# Side-chain swaps in a nanobody against RsfS

The target is ribosomal silencing factor RsfS.

Target sequence: MAAFDESIQMARTAALAADEMKGEDIVAFDVSEPLGLTDIFLIATGSSPRHVLSIAEEVEKQLYLKHGLNPREREGLEEGQWVLLDFGDIVVHIMDQDSRDFYDLERLWKDCPRTDLQLPEHPAEDAEGDGDSESDADEFEDAEGDGADDAEFEDAE

Starting nanobody (both chains are numbered sequentially): QVQLQESGGGLVQAGGSLRLSCAASGTLSPDYTDGWYRQAPGKEREFVATINSDGRTKYADSVKGRFTISRDNAKNTVYLQMNSLKPEDTAVYYCAVRDLEEPGIAYWGQGTQVTVSS

Computed backbone of the complex, before any changes:
């Protein structure tokens, strides 16, 4: 119980870091039953290799600052298409959209319970909830200026 | 634990062909993906091709139409057929397997050198 509760807090820290870096489609699955060694899988999407790497860096930073954790294993940092950060009790995947669609990792854990990440709502995603708008979200727009650097990584298909 | 052994690299003239092989041993879950990556001197490692367990493939734009990834399940071996080779294909080629059920753990081969002379 206490170790699993700590895993949820680690996942929330990682998810908030990804959200603040404008990561998209951030989801987490409770995989403690099927895997036995890892409690939570977290998946987030970045828009470019540079954005994927920036999300990964912030996730690693915040897990260190708030939980004293460093990853046991890092994969994919050179390519920036599918990054894995293995913290033991949680594993974080940060993927570009093409890789997320192609590998479709969510199908493997579709029947696992979702972890409540408690992320703040964003106005563009929650049009039905007019009173819930976060009107100061524009400060994060600077990260999206990487589009020109991504041109040579497009169309890997 | 999975171990990967690449073979088939070497020196070839531009316009030529090579076939890389990657034999896997050890235990994997039923869902994994095979991939080829390459790293040229002074450059970051880049994606080349991947094949999922259901047979779907994905290629880097720089190799589409020239390279073909395939898998022989009976031999537990993945191949990269490289045709119409160019000097810019010169790199160390790595095979990798990611086990999709064991949170995407990656296993890497030692690499095999491919050199394309003009």
């Amino acid at each position: 119980m206490a170790a699993f509760d700590e895993s949820i807090q680690m996942a929330r820290t990682a998810a908030l870091a990804a959200d603040e870096m404008k990561g998209e489609d951030i989801v987490a699955f409770d995989v403690s039953e099927p895997l036995g060694l890892t409690d939570i899988f977290l998946i987030a999407t970045g828009s470019s290799p540079r954005h994927v790497l920036s999300i990964a860096e912030e996730v690693e930073k915040q897990l260190y600052l708030k939980h004293g954790l460093n990853p046991r294993e890092r994969e994919g940092l050179e390519e920036g298409q599918w990054v894995l950060l293995d913290f033991g009790d949680i594993v974080v995947h940060i993927m570009d959209q093409d890789s997320r669609d192609f590998y479709d990792l969510e199908r493997l854990w579709k029947d696992c319970p979702r972890t409540d990440l408690q992320l703040p709502e964003h106005p563009a995603e929650d049009a039905e909830g007019d009173g819930d708008s976060e009107s100061d979200a524009d400060e994060f727009e600077d990260a999206e200026g990487d589009g020109a650097d991504d041109a040579e990584f497009e169309d890997a298909e | 634990q999975v171990q990967l052994q690449e073979s088939g690299g070497g020196l070839v003239q531009a316009g030529g062909s090579l076939r890389l092989s990657c034999a896997a041993s050890g235990t994997l879950s039923p869902d994994y993906t095979d991939g080829w990556y390459r790293q040229a001197p002074g450059k970051e490692r880049e994606f080349v091709a991947t094949i999922n367990s259901d047979g779907r493939t994905k290629y880097a734009d720089s190799v589409k139409g020239r390279f073909t990834i395939s898998r022989d399940n009976a031999k537990n071996t993945v191949y990269l057929q490289m045709n119409s080779l160019k000097p810019e294909d010169t790199a160390v080629y790595y095979c990798a397997v990611r086990d999709l059920e064991e949170p995407g753990i990656a296993y890497w081969g030692q690499g095999t050198q491919v050199t394309v002379s003009s």

None of these binders has been made or tested; all structures and binding effects are predictions.

## Tyrosine in place of Pro103, proline in place of Gly104

This variant, with both swaps in the binder's CDR3, comes out ahead in the prediction and becomes the baseline. Pro103 rests against target Leu35, Phe41 and Val91, whereas tyrosine lies against target Asp86 and hydrogen-bonds to it. Gly104 only grazes target Leu84 and His93, while proline packs against both and should stiffen the loop. The whole binder also shifts, so neither swap can claim the gain alone.

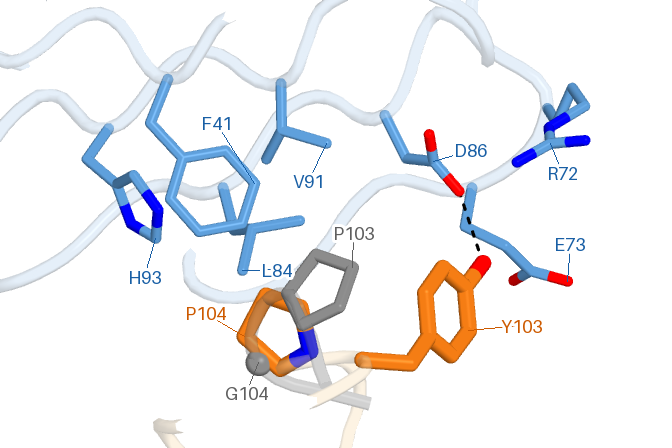
Tyrosine in place of Pro103 and proline in place of Gly104 near target Phe41, Leu84, Asp86 and His93, with old side chains gray (overlaid on the new pose), new ones orange and target residues blue. In every panel, a dashed line is a polar contact in that particular model; the discussion ignores those that don't recur across predictions.

## Arginine in place of Ile105, glutamine in place of Ala106

These CDR3 swaps are predicted to be severely damaging. In the baseline, Ile105 lies against target Glu73, Glu75 and Leu84, and the backbone of Ala106 hydrogen-bonds to Glu75. The variant has no reliable placement on the target. Its longer, polar side chains may fit poorly here, despite the nearby acids.

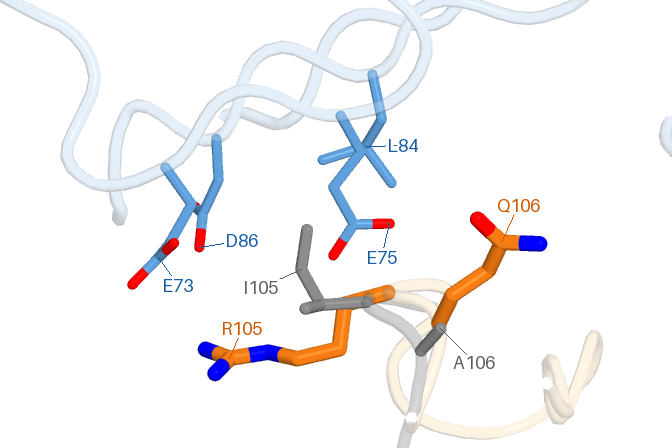
Arginine in place of Ile105 and glutamine in place of Ala106, with target Glu73, Glu75, Leu84 and Asp86.

## Alanine in place of Glu101, arginine in place of Ile105

The variant falls behind in the prediction. CDR3 position 101 makes only glancing contact with either residue. Arg105 forms a salt bridge with target Asp86, but gives up isoleucine's packing on target Leu84 and Glu75 and approaches the like charge of target Arg72. Binder Tyr103 also stops packing on Asp86. The new salt bridge apparently does not cover these costs.

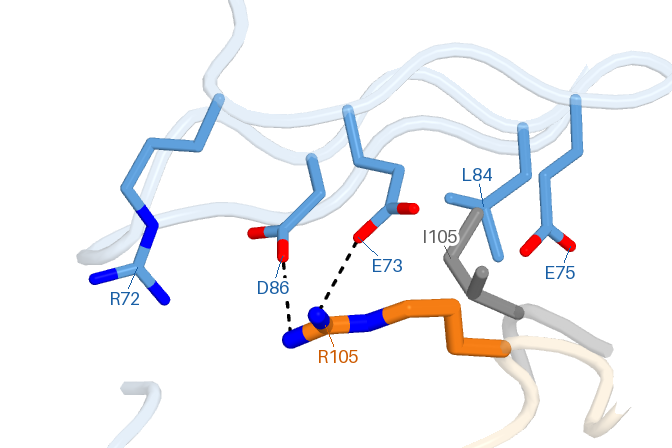
Arginine in place of Ile105 near target Arg72, Glu73, Leu84 and Asp86, with the old binder overlaid on the new pose.

## Alanine in place of Arg98, arginine in place of Ile105

The prediction puts this pair far behind. Arg98, in CDR3, has a salt bridge to target Glu75 and lies against target Trp82, and alanine can replace neither interaction. No dependable pose emerges. Losing these contacts may compound the loss of Ile105's packing.

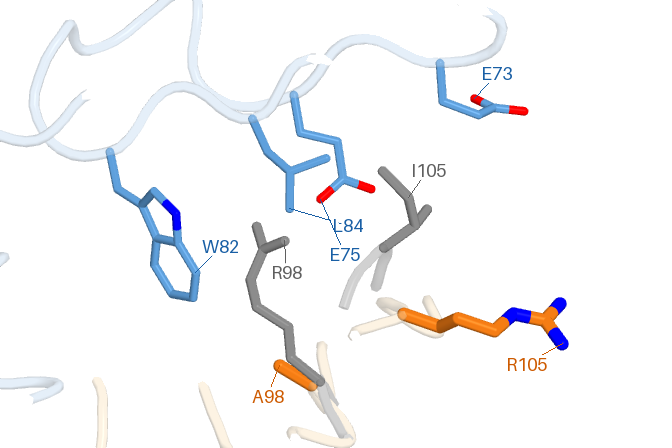
Alanine in place of Arg98 and arginine in place of Ile105, overlaid on the earlier pose beside target Glu73, Glu75, Trp82 and Leu84.

## Alanine in place of Glu101, glutamine in place of Ala106

Together, these swaps are predicted to be damaging. Position 101 brushes target Leu35 before and after. Gln106 lacks alanine's backbone hydrogen bond to target Glu75, while binder Pro104 loses its packing on target His93 and binder Ile105 on target Leu84. The loop seems less well seated, though either swap could be responsible.

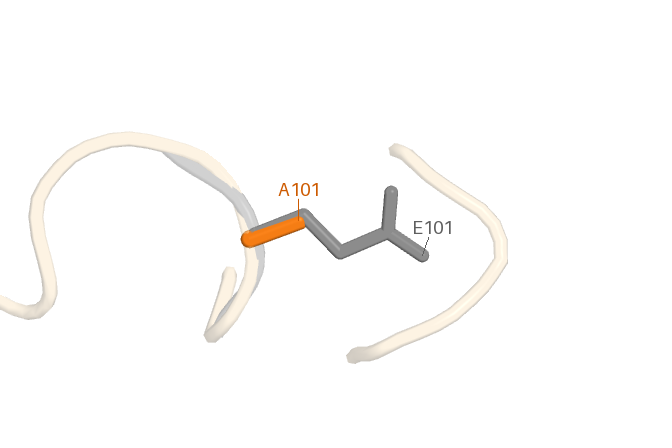
Alanine in place of Glu101, with the old binder overlaid on the new pose and no target residue near enough to draw.

## Leucine in place of Glu102, glutamine in place of Ala106

This variant comes out well behind in the prediction. CDR3's Glu102 skims target Leu35 and Phe41, and leucine skims only Phe41. Here Gln106 keeps the backbone bond to target Glu75 and packs against it too. Binder Asp31 loses its salt bridge to target Arg107, which may contribute, but the local contacts do not explain so large a drop.

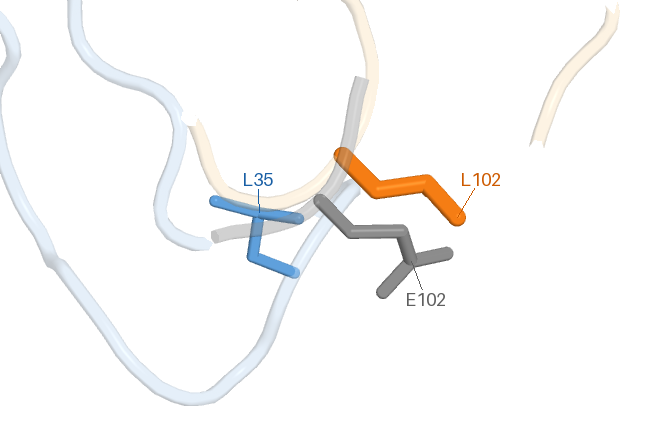
Leucine in place of Glu102, beside target Leu35.

## Glutamate in place of Asp31, leucine in place of Tyr103

The pair is predicted to be strongly advantageous, and both swaps enter the baseline. In CDR1, Glu31 keeps aspartate's salt bridge to target Arg107 and its packing on target Leu108. Leu103 trades tyrosine's hydrogen bond to target Asp86 for nonpolar contact with target Phe41 and Val91, and binder Pro104 now also reaches target Trp82.

Binder Phe47 loses its hold on target Glu79, and binder Leu100 on target Leu105. Better hydrophobic packing by CDR3 plausibly outweighs this, although glutamate's longer reach could help too.

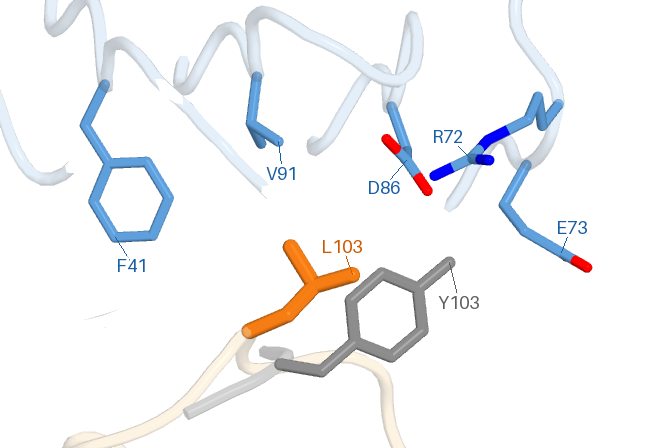
Leucine in place of Tyr103, among target Phe41, Asp86 and Val91.

## Isoleucine in place of Thr57, isoleucine in place of Pro104

A large setback is predicted for this variant. In CDR2, position 57 hardly meets target Phe102 either way. Pro104 nestles against target Trp82, Leu84 and His93, but isoleucine makes no lasting contact, and binder Ala106 loses its backbone bond to target Glu75. Hydrophobicity alone seems insufficient at 104, where proline's ring may set the loop's shape.

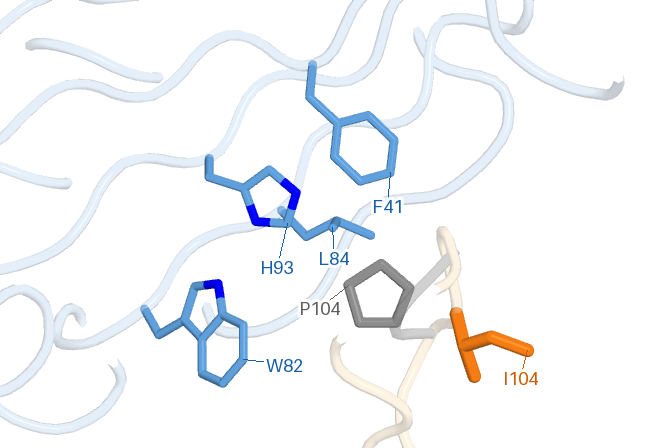
Isoleucine in place of Pro104, near target Phe41, Trp82, Leu84 and His93.

## Valine in place of Leu103, proline in place of Ala106

This variant moves ahead in the prediction and is carried forward as the baseline. The smaller valine retains contact with target Phe41 and Val91. Proline, which has no backbone NH to donate, packs on target Glu75 where alanine hydrogen-bonds to it. Binder Thr50 regains a hydrogen bond to target Tyr103, while Glu75 loses its salt bridge with binder Arg98 and its packing with binder Ile105. A stiffer, snugger loop could explain the gain, but the swaps' shares are unknown.

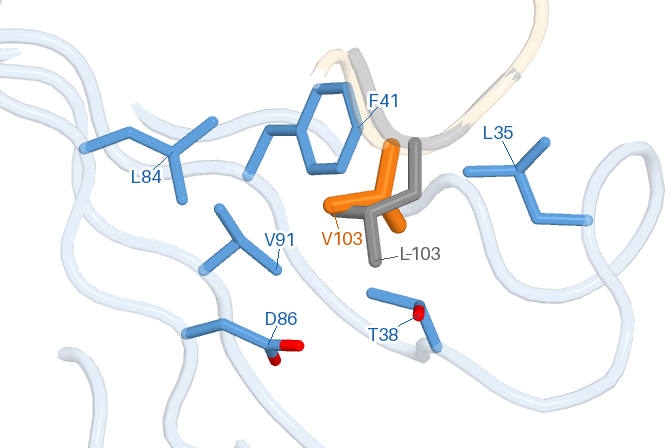
Valine in place of Leu103, with target Leu35, Phe41, Leu84 and Val91.

## Threonine in place of Asn52, threonine in place of Leu100

Heavy damage is predicted from these swaps. Asn52, in CDR2, lies against target Phe102 and hydrogen-bonds to its backbone. Leu100, in CDR3, packs on target Trp82 and Leu108. The variant finds no convincing pose, perhaps because short, branched threonine matches neither asparagine's bonding geometry nor leucine's nonpolar reach.

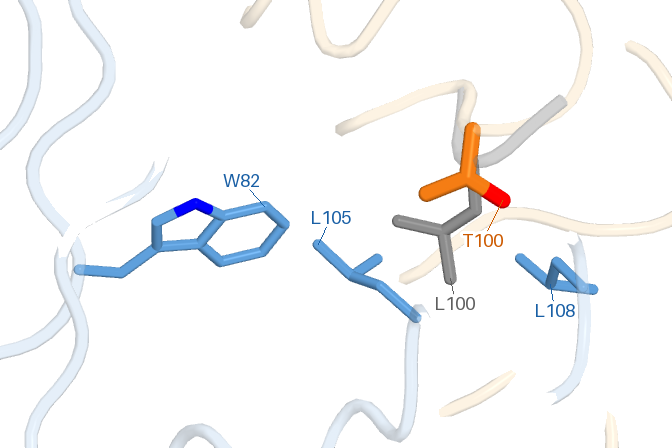
Threonine in place of Leu100, overlaid on the earlier pose near target Trp82, Leu105 and Leu108.

## Tryptophan in place of Glu31, tyrosine in place of Pro104

The prediction leaves this variant far behind the baseline. Trp31 lies against target Arg107 and Leu108 but cannot form glutamate's salt bridge. Tyr104 keeps contact with target His93, reaches target Leu105 and hydrogen-bonds to target Trp109, yet abandons Trp82 and Leu84. The new aromatic contacts appear to be poor substitutes for the charge pair and proline's fit.

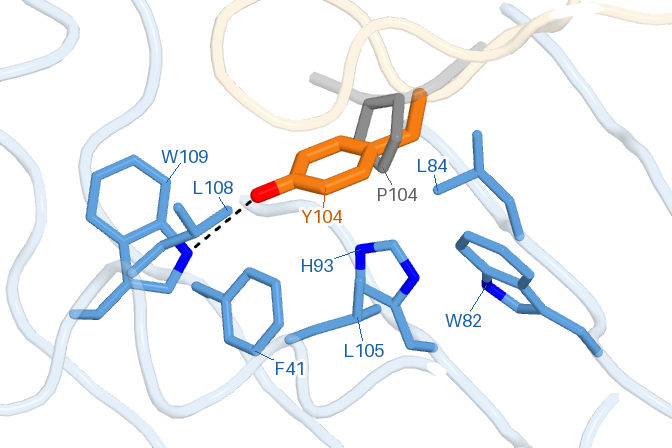
Tyrosine in place of Pro104, among target Trp82, Leu84, His93, Leu105 and Trp109.

## Isoleucine in place of Glu31, histidine in place of Lys58

These swaps are predicted to be very damaging. Isoleucine removes the charge that pairs with target Arg107. In CDR2, Lys58 hydrogen-bonds to target Ser99 and lies along target Phe102, a span histidine may be too short to cover. With the variant's placement uncertain, both explanations remain tentative.

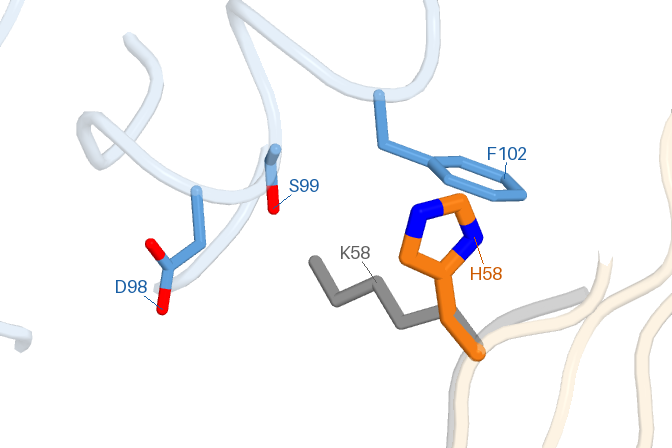
Histidine in place of Lys58, overlaid on the earlier pose by target Asp98, Ser99 and Phe102.

## Serine in place of Thr50, arginine in place of Pro104

This pair trails by a wide margin in the prediction. In CDR2, serine keeps the hydrogen bond to target Tyr103 but, lacking threonine's methyl group, no longer packs on that ring or on target Phe102. Arg104 exchanges proline's packing for a salt bridge with target Asp86, close to the like-charged target Arg72. Binder Val103 and Ile105 also slip off target Val91 and Leu84, respectively, suggesting a disturbed loop.

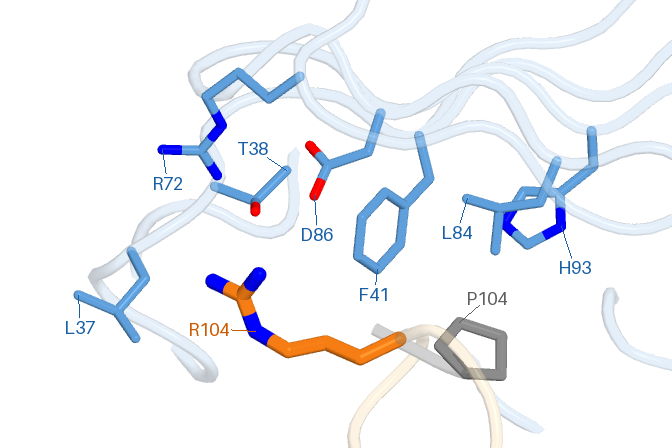
Arginine in place of Pro104, near target Arg72, Leu84, Asp86 and His93.

## Glycine in place of Arg98, glutamate in place of Pro104

The variant comes out a long way behind in the prediction. Both original residues pack on target Trp82, and Pro104 also covers target Leu84 and His93. No trustworthy pose is found. The swaps probably loosen CDR3 while bringing a charge to a largely nonpolar patch.

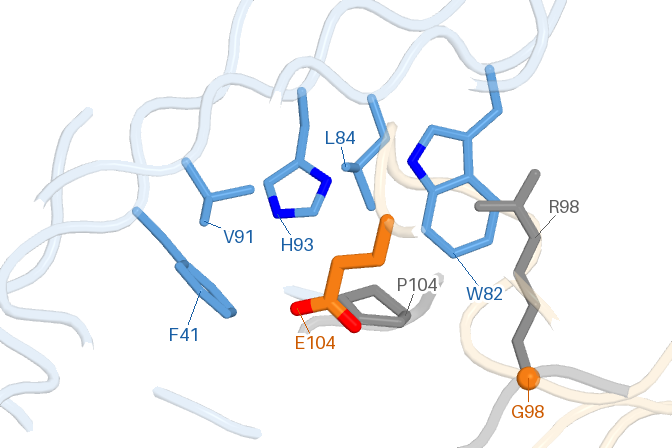
Glycine in place of Arg98 and glutamate in place of Pro104, overlaid on the earlier pose with target Trp82, Leu84 and His93.

## Lysine in place of Arg56, tyrosine in place of Glu102

The prediction places this variant behind the baseline. In CDR2, lysine keeps the positive charge and the packing on target Phe102, but loses arginine's hydrogen bond to its backbone. Tyr102, like glutamate, merely brushes the surface around target Leu35 and Phe41, and binder Leu100 loses its packing on target Leu108. The added ring seems to offer little in return.

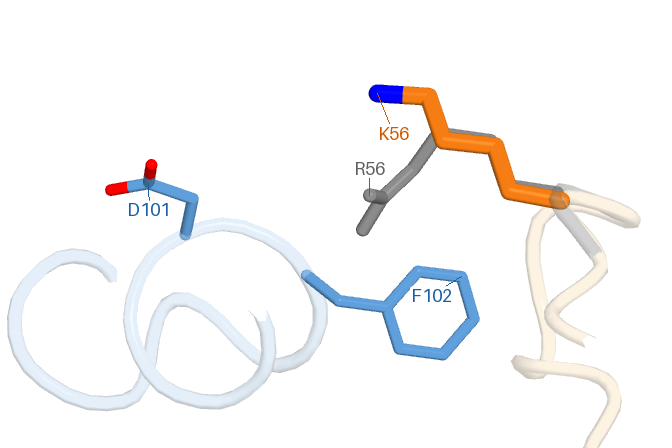
Lysine in place of Arg56, beside target Asp101 and Phe102.

## What RsfS wants from a binder

The best design carries Glu31, Val103, Pro104 and Pro106. It comes out far ahead of the starting nanobody in the prediction, with a confidently modelled interface.

Final sequence: QVQLQESGGGLVQAGGSLRLSCAASGTLSPEYTDGWYRQAPGKEREFVATINSDGRTKYADSVKGRFTISRDNAKNTVYLQMNSLKPEDTAVYYCAVRDLEEVPIPYWGQGTQVTVSS

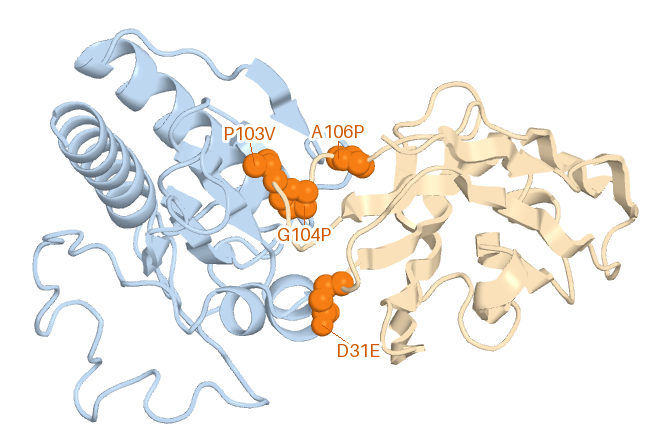
The final complex, with the target pale blue, the binder pale orange and side chains that differ from the start as orange spheres.

The predictions favor a compact, nonpolar CDR3 against the target's strands: valine or leucine at 103 for target Phe41 and Val91, proline at 104 for Trp82, Leu84 and His93, isoleucine at 105 for Glu73 and Leu84, and proline at 106 for Glu75. Binder Arg98 and Leu100 complete the cover of target Trp82.

On the target's helical side, they favor an acid at binder position 31 facing Arg107, and keeping binder Thr50, Asn52, Arg56 and Lys58, which combine packing with hydrogen bonds around target Ser99, Phe102 and Tyr103. In the framework, Arg45, never swapped, pairs with target Glu78 and Glu79.

They disfavor replacing binder Pro104, putting arginine at 105 or glutamine at 106, removing the acid at 31, and trading close packing for a salt bridge to target Asp86. Swaps at the lightly engaged binder positions 57, 101 and 102 show no predicted benefit. Because every variant carries paired swaps, these preferences are inferences from recurring patterns and contacts.